# Nanobody mutations against a Streptomyces carrier domain-containing protein

Target, a carrier domain-containing protein from Streptomyces: MSTRHLAGDGSSNLEEIVLGVVAEVVRTDSVTPGDSFYDLGGTSLQAVRICTRLGPRLGTDISPDTLFESGDLAEFIQAIAAAWA

Starting nanobody, numbered sequentially like the target: QVQLVESGGGLVQAGGSLRLSCTASGRTSSLYAMAWFRQAPGKERDRVSAINLKAGITWYHDSVKGRFTISRDNAKNTVYLQMNSLKPEDTAVYYCAAARTAGAKIPEEYDYWGQGTQVTVSS

This is the structural model for those sequences.
């Protein structure tokens, strides 16, 4: 489990949250930013479940299309961050 | 139910730096975003920077990118705005604001406000 940054540049929490939710939904112990959702065997239903879990934790809605359009999880994370604001 | 208190404003020469602080108290677990706004006389209250309190992601207005940094200290329920390379155009009252939604962008979408702290940048 990753330690949160308490003195706060603030950006690492998103990665930790996203990778944790992906790992839970696809049922694997190990997910990295370089992993592709497709290569993890991710399904359309799992993408919806991931985004449904992420919304409440981030306080906004995230479209499953964002995940489908990302070549790896780092791109997904960056897309979420870029759309925020 | 949430109180915001700003500090750190003051007078500084152009090129200088200031750090603003905003400490939140009360039901802070309901908050999803905090932001700094600024308002110069005769101007609208504009969002300068914001932080997503759950995800830690940040946003900056183009006029401050590369000069200002927003950050947080969760242990102290405090958000900071580090303001470097200050210009006379940055002179304004700076307000801390907080929202119960992460998507708040305009002043009307923020639920809680501090009283403001004056920043004056002399040439």
């Amino acid at each position: 489990m990753s330690t949160r940054h308490l003195a706060g540049d603030g950006s690492s929490n998103l990665e930790e949250i996203v990778l944790g939710v992906v790992a839970e939904v696809v049922r694997t112990d190990s997910v990295t930013p370089g992993d592709s959702f497709y290569d993890l065997g991710g399904t359309s239903l799992q993408a919806v479940r991931i985004c449904t879990r992420l919304g409440p934790r981030l306080g906004t809605d995230i479209s499953p299309d964002t995940l489908f359009e990302s070549g790896d999880l780092a791109e997904f994370i960056q897309a979420i961050a870029a759309a925020w604001a | 139910q949430v109180q915001l208190v700003e500090s750190g404003g003051g007078l500084v020469q152009a090129g200088g730096s200031l750090r603003l602080s905003c400490t939140a108290s009360g039901r802070t677990s309901s908050l999803y975003a905090m932001a700094w706004f600024r308002q110069a006389p005769g101007k609208e209250r504009d969002r300068v920077s914001a932080i997503n309190l759950k995800a830690g992601i940040t946003w900056y207005h183009d006029s401050v990118k590369g000069r200002f940094t927003i950050s947080r200290d969760n242990a102290k329920n405090t958000v900071y705005l580090q303001m470097n390379s200050l210009k006379p155009e940055d002179t304004a009252v700076y307000y801390c604001a907080a929202a119960r939604t992460a998507g708040a962008k305009i002043p009307e979408e923020y639920d809680y406000w501090g009283q403001g702290t004056q920043v004056t940048v002399s040439s």

All structures and outcomes here are computed predictions, not experimental measurements.

## G to N at position 56, T to S at position 58

The predicted verdict on this candidate is an improved binder. In the binder's CDR2 loop, G56 only grazes the target, whereas N56 has a side chain to rest against target N13. Binder position 58 stays marginal. The pose also shifts, bringing binder A102 against target W84, so the gain may have several sources. This becomes the template.

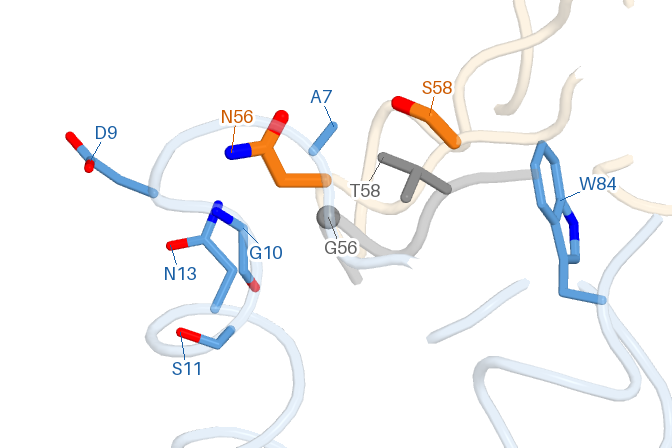
Binder G56N and T58S near target N13 and W84, with old side chains gray, new ones orange and target residues blue. The close-ups each come from a single predicted structure, whose polar contacts are dashed; the text follows the consensus of the predictions, so the two can differ.

## N to D at position 56, K to N at position 105

The binder's predicted hold loosens. D56 keeps the contact with target N13 and adds G10, but in CDR3 the shorter N105 hardly reaches target A85, which lysine lay against. Lost reach or the more negative charge could be responsible.

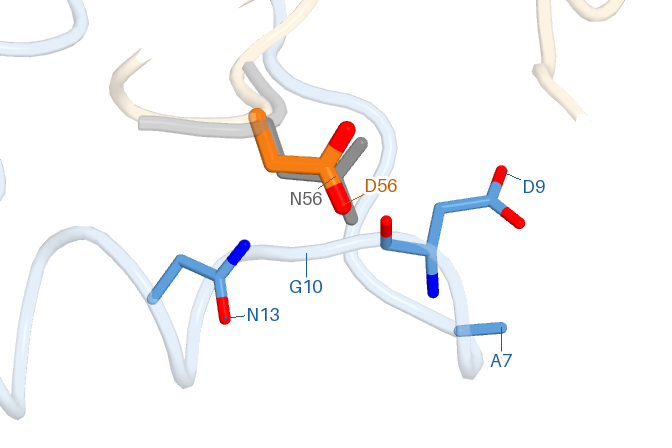
Binder N56D near target G10 and N13.

## N to Q at position 56, A to F at position 102

Predicted affinity trails the template's by far, and no reliable pose emerges. Binder A102 sat against target G59 and W84, hydrogen-bonding to both through its backbone. A phenyl ring may not fit there, though the longer Q56 could also disturb the contact with target N13.

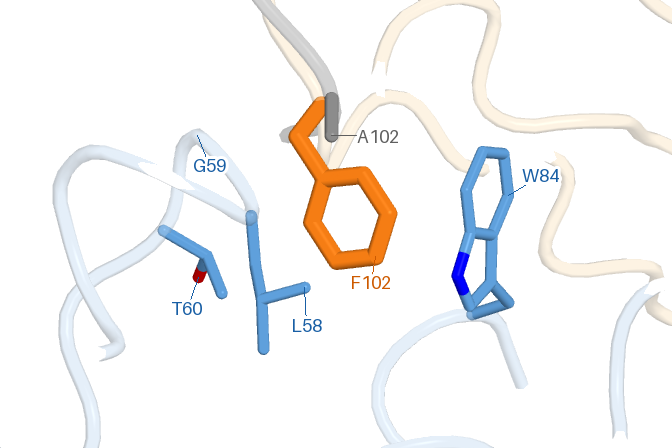
Binder A102F near target G59 and W84.

## Y to I at position 32, I to V at position 57

The computed call is that binding is sharply down, with no dependable pose. In CDR1, Y32 touched target L58 and G59 and hydrogen-bonded to the P56 backbone, which isoleucine's side chain cannot do. Valine shortens binder I57, perhaps weakening its nonpolar contact with target L14, A81 and W84.

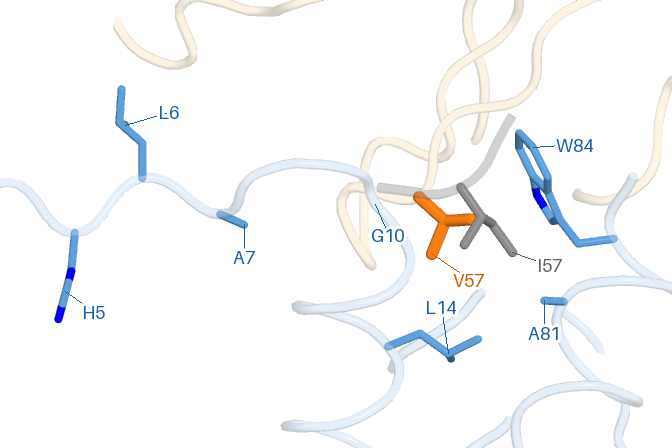
Binder I57V near target L14, A81 and W84.

## W to Y at position 59, K to M at position 105

The modelled complex seems much more loosely bound, and its arrangement is uncertain. Binder W59 covered target W84 and A85, and tyrosine offers a smaller ring. Methionine keeps roughly lysine's length but loses its charge beside target A85. Either loss could matter.

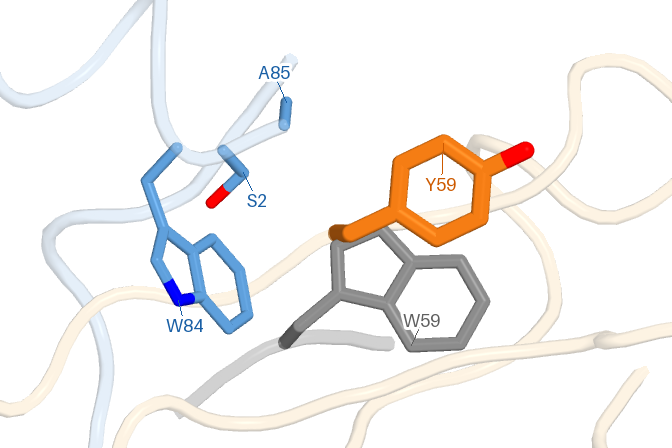
Binder W59Y near target W84 and A85.

## Y to W at position 32, A to D at position 55

This variant shows far poorer predicted binding and cannot be placed reliably. Tryptophan adds bulk and removes the hydroxyl of binder Y32, which lay by target P56. Binder A55 rested on target L14, a greasy neighbor that probably suits a methyl group better than a carboxylate.

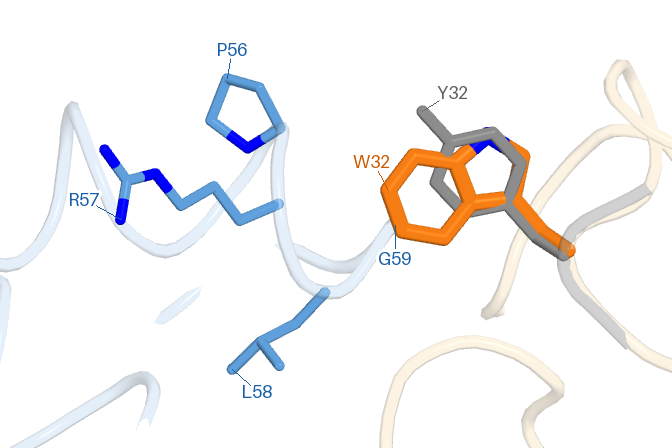
Binder Y32W near target P56, L58 and G59, overlaid on the template's pose.

## Y to Q at position 32, A to V at position 33

The predicted verdict here is an improved binder. Q32 gives up the tyrosine's contacts, while the larger V33 settles against target W84, which alanine only brushed. The pose shifts, and binder A102 loses its G59 contact and both backbone hydrogen bonds to the target. Better burial of W84 may outweigh those losses, and Y32 is evidently replaceable in this combination. This is the new template.

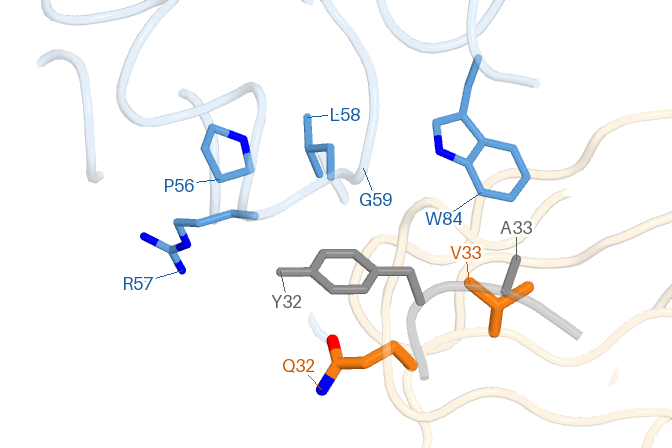
Binder Y32Q and A33V near target P56, L58, G59 and W84.

## I to L at position 51, N to G at position 52

The predicted hold loosens greatly, leaving no trustworthy pose. Binder I51 was peripheral, but N52 leaned on target W84 and hydrogen-bonded to the L58 backbone. Glycine removes that side chain and makes CDR2 more flexible, so it is the likelier cause.

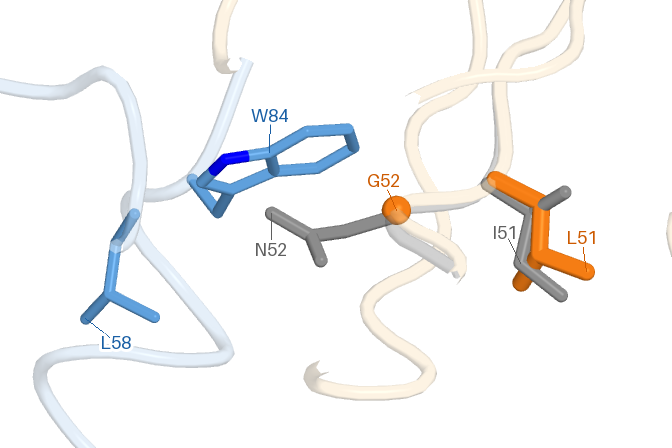
Binder I51L and N52G near target L58 and W84, overlaid on the template's pose.

## N to K at position 56, S to N at position 58

Expected affinity falls below the template's. Binder N56 only skims target N13 in this template, and K56 makes fuller contact, while position 58 still just grazes target W84. These contacts do not explain the decline.

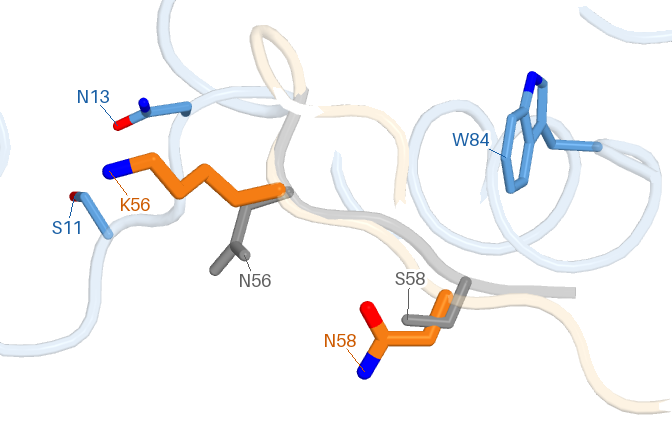
Binder N56K and S58N near target N13 and W84.

## N to Y at position 52, W to M at position 59

Predicted binding is steeply down, and the pose is unresolved. Both original binder residues touched target W84. Tyrosine may crowd the space where N52 bonded to the target backbone, while methionine replaces a broad, flat ring with a flexible chain.

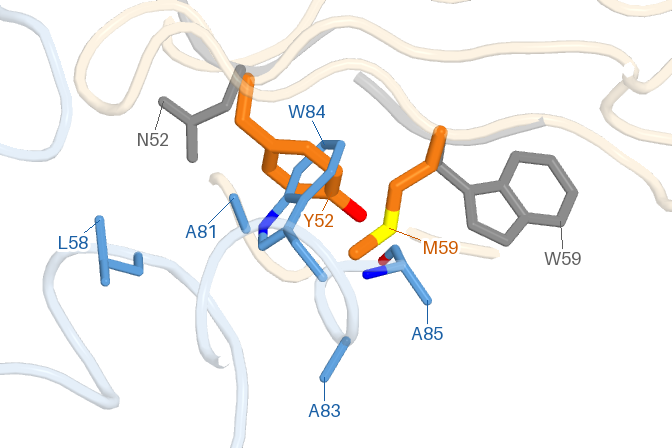
Binder N52Y and W59M near target L58, W84 and A85, overlaid on the template's pose.

## N to E at position 52, A to G at position 55

The computed complex seems far more loosely bound, with no convincing arrangement. Unlike N52, glutamate cannot donate a side-chain hydrogen bond, and it brings charge near target L58 and W84. Glycine removes the methyl of binder A55 beside target L14 and may loosen their backbone pairing.

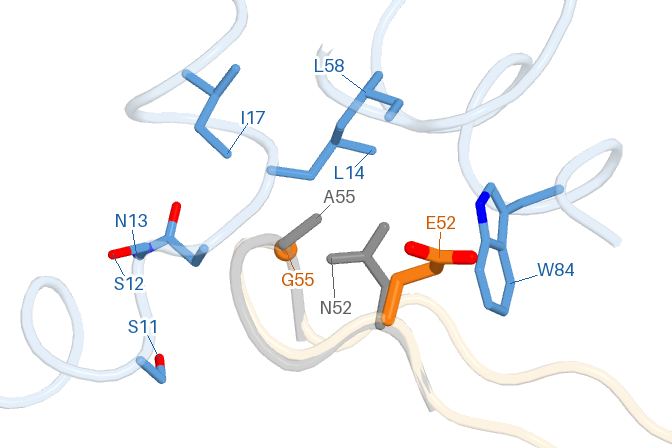
Binder N52E and A55G near target L14, L58 and W84, overlaid on the template's pose.

## I to V at position 51, G to R at position 103

This variant shows essentially unchanged predicted binding. Binder position 51 stays marginal. Where G103 scarcely met target G59, R103 lies along G59 and T60 and forms a salt bridge with D61. The pose shifts, restoring binder A102's hydrogen bond to target W84. The cost of desolvating and immobilizing arginine may cancel these gains, and the template stays.

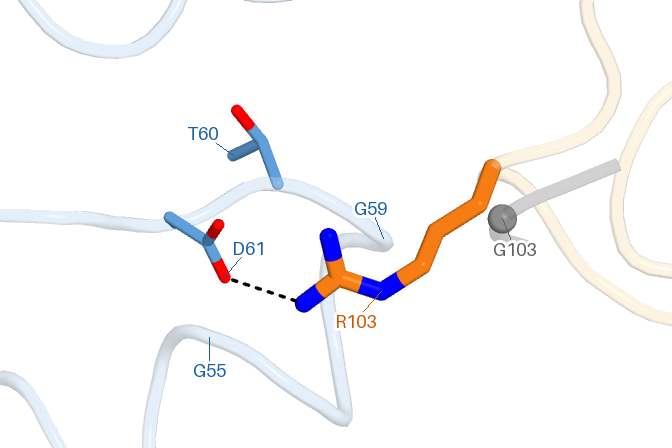
Binder G103R near target G59, T60 and D61.

## K to R at position 105, Y to F at position 110

The predicted verdict on this pair is an improved binder. R105 keeps lysine's contact with target A85 and adds hydrogen bonds to the backbones of G59 and A85, as its branched guanidinium group can donate in several directions. Binder position 110 has no lasting target contact before or after, and I57 loses target A81. Arginine is the probable source of the gain, though it is not tested alone. Both mutations enter the template.

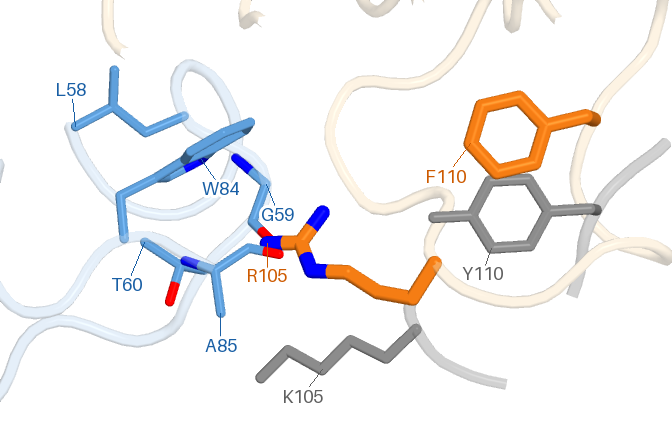
Binder K105R and Y110F with target G59, W84 and A85.

## A to R at position 102, R to Y at position 105

The modelled hold loosens drastically, and no pose is credible. Binder A102 now sits against target L58, where a long, charged side chain may not fit. Tyrosine is also unlikely to reproduce R105's bridge between target G59 and A85.

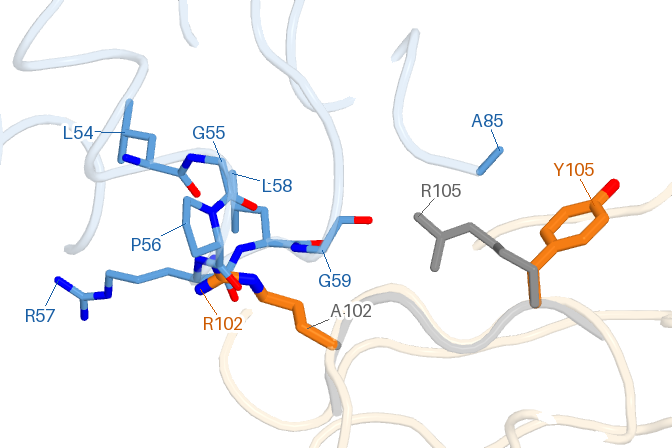
Binder A102R and R105Y near target L58, G59 and A85, overlaid on the template's pose.

## G to N at position 103, R to S at position 105

Predicted affinity lags far behind the template's. N103 gains contact with target G59, but the short S105 loses both hydrogen bonds and hardly reaches A85. In the shifted pose, binder A102 leaves target L58, while binder V33, N52 and I57 regain earlier contacts. These apparently cannot compensate, which again suggests that R105 matters.

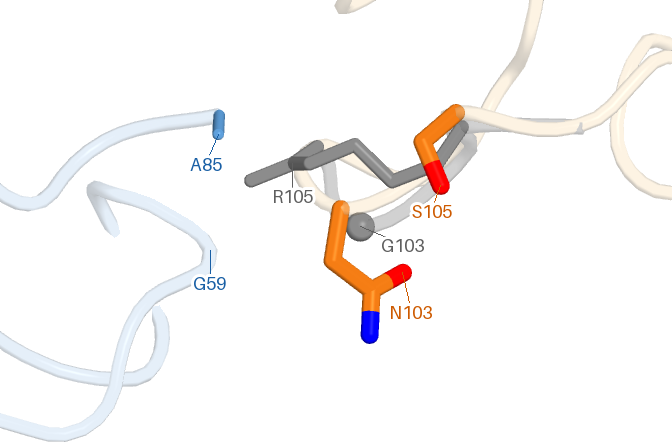
Binder G103N and R105S near target G59 and A85, with the template laid onto the new pose.

## A to L at position 55, I to R at position 57

The call is that predicted binding is far down, without a reliable pose. Leucine may be too bulky for the close backbone pairing between binder A55 and target L14. Arginine puts a charge where binder I57 met the nonpolar surfaces of target L14 and W84.

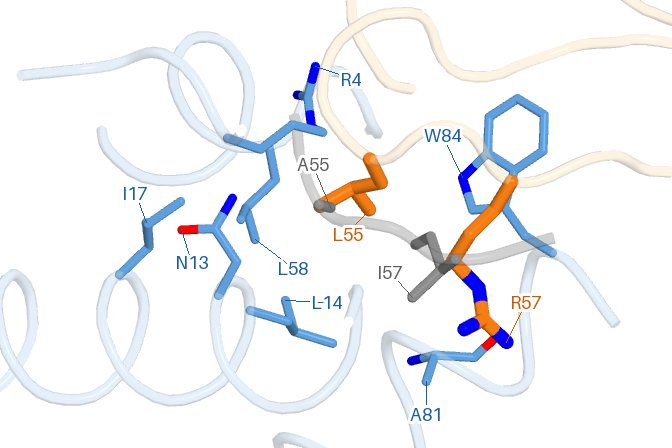
Binder A55L and I57R near target L14 and W84.

## The final design

The best design carries Q32, V33, N56, S58, R105 and F110. It is predicted to bind far better than the starting nanobody, with a confidently modelled interface.

Final sequence: QVQLVESGGGLVQAGGSLRLSCTASGRTSSLQVMAWFRQAPGKERDRVSAINLKANISWYHDSVKGRFTISRDNAKNTVYLQMNSLKPEDTAVYYCAAARTAGARIPEEFDYWGQGTQVTVSS

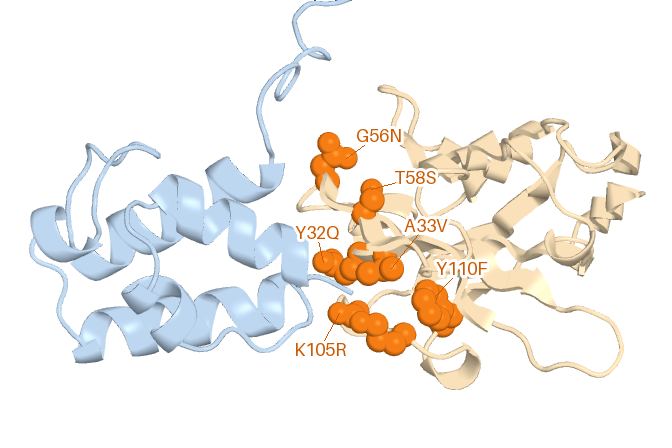
The final complex, with the target pale blue, the binder pale orange and side chains that differ from the start as orange spheres.

## What this target wants

The predictions favor a binder that surrounds target W84, using small A50, compact polar N52, nonpolar I57 and broad aromatic W59. V33 arrives with a gain, although its W84 contact does not persist in the final model. On the target's helices, they favor small side chains at binder positions 55 and 102, against L14 and L58, and asparagine at position 56 beside N13.

At the target's loops, they favor long hydrogen-bond donors. Binder R105 bridges the backbones of G59 and A85, and framework R47 also bonds to the A85 backbone.

They disfavor candidates that add bulk or charge at binder positions 52, 55 or 102, strip the side chain from 52 or 55, replace I57 or W59, or remove the positive charge at 105. Extra contacts at position 103 bring no net predicted gain. Because every candidate pairs two mutations, these preferences for individual positions remain inferences.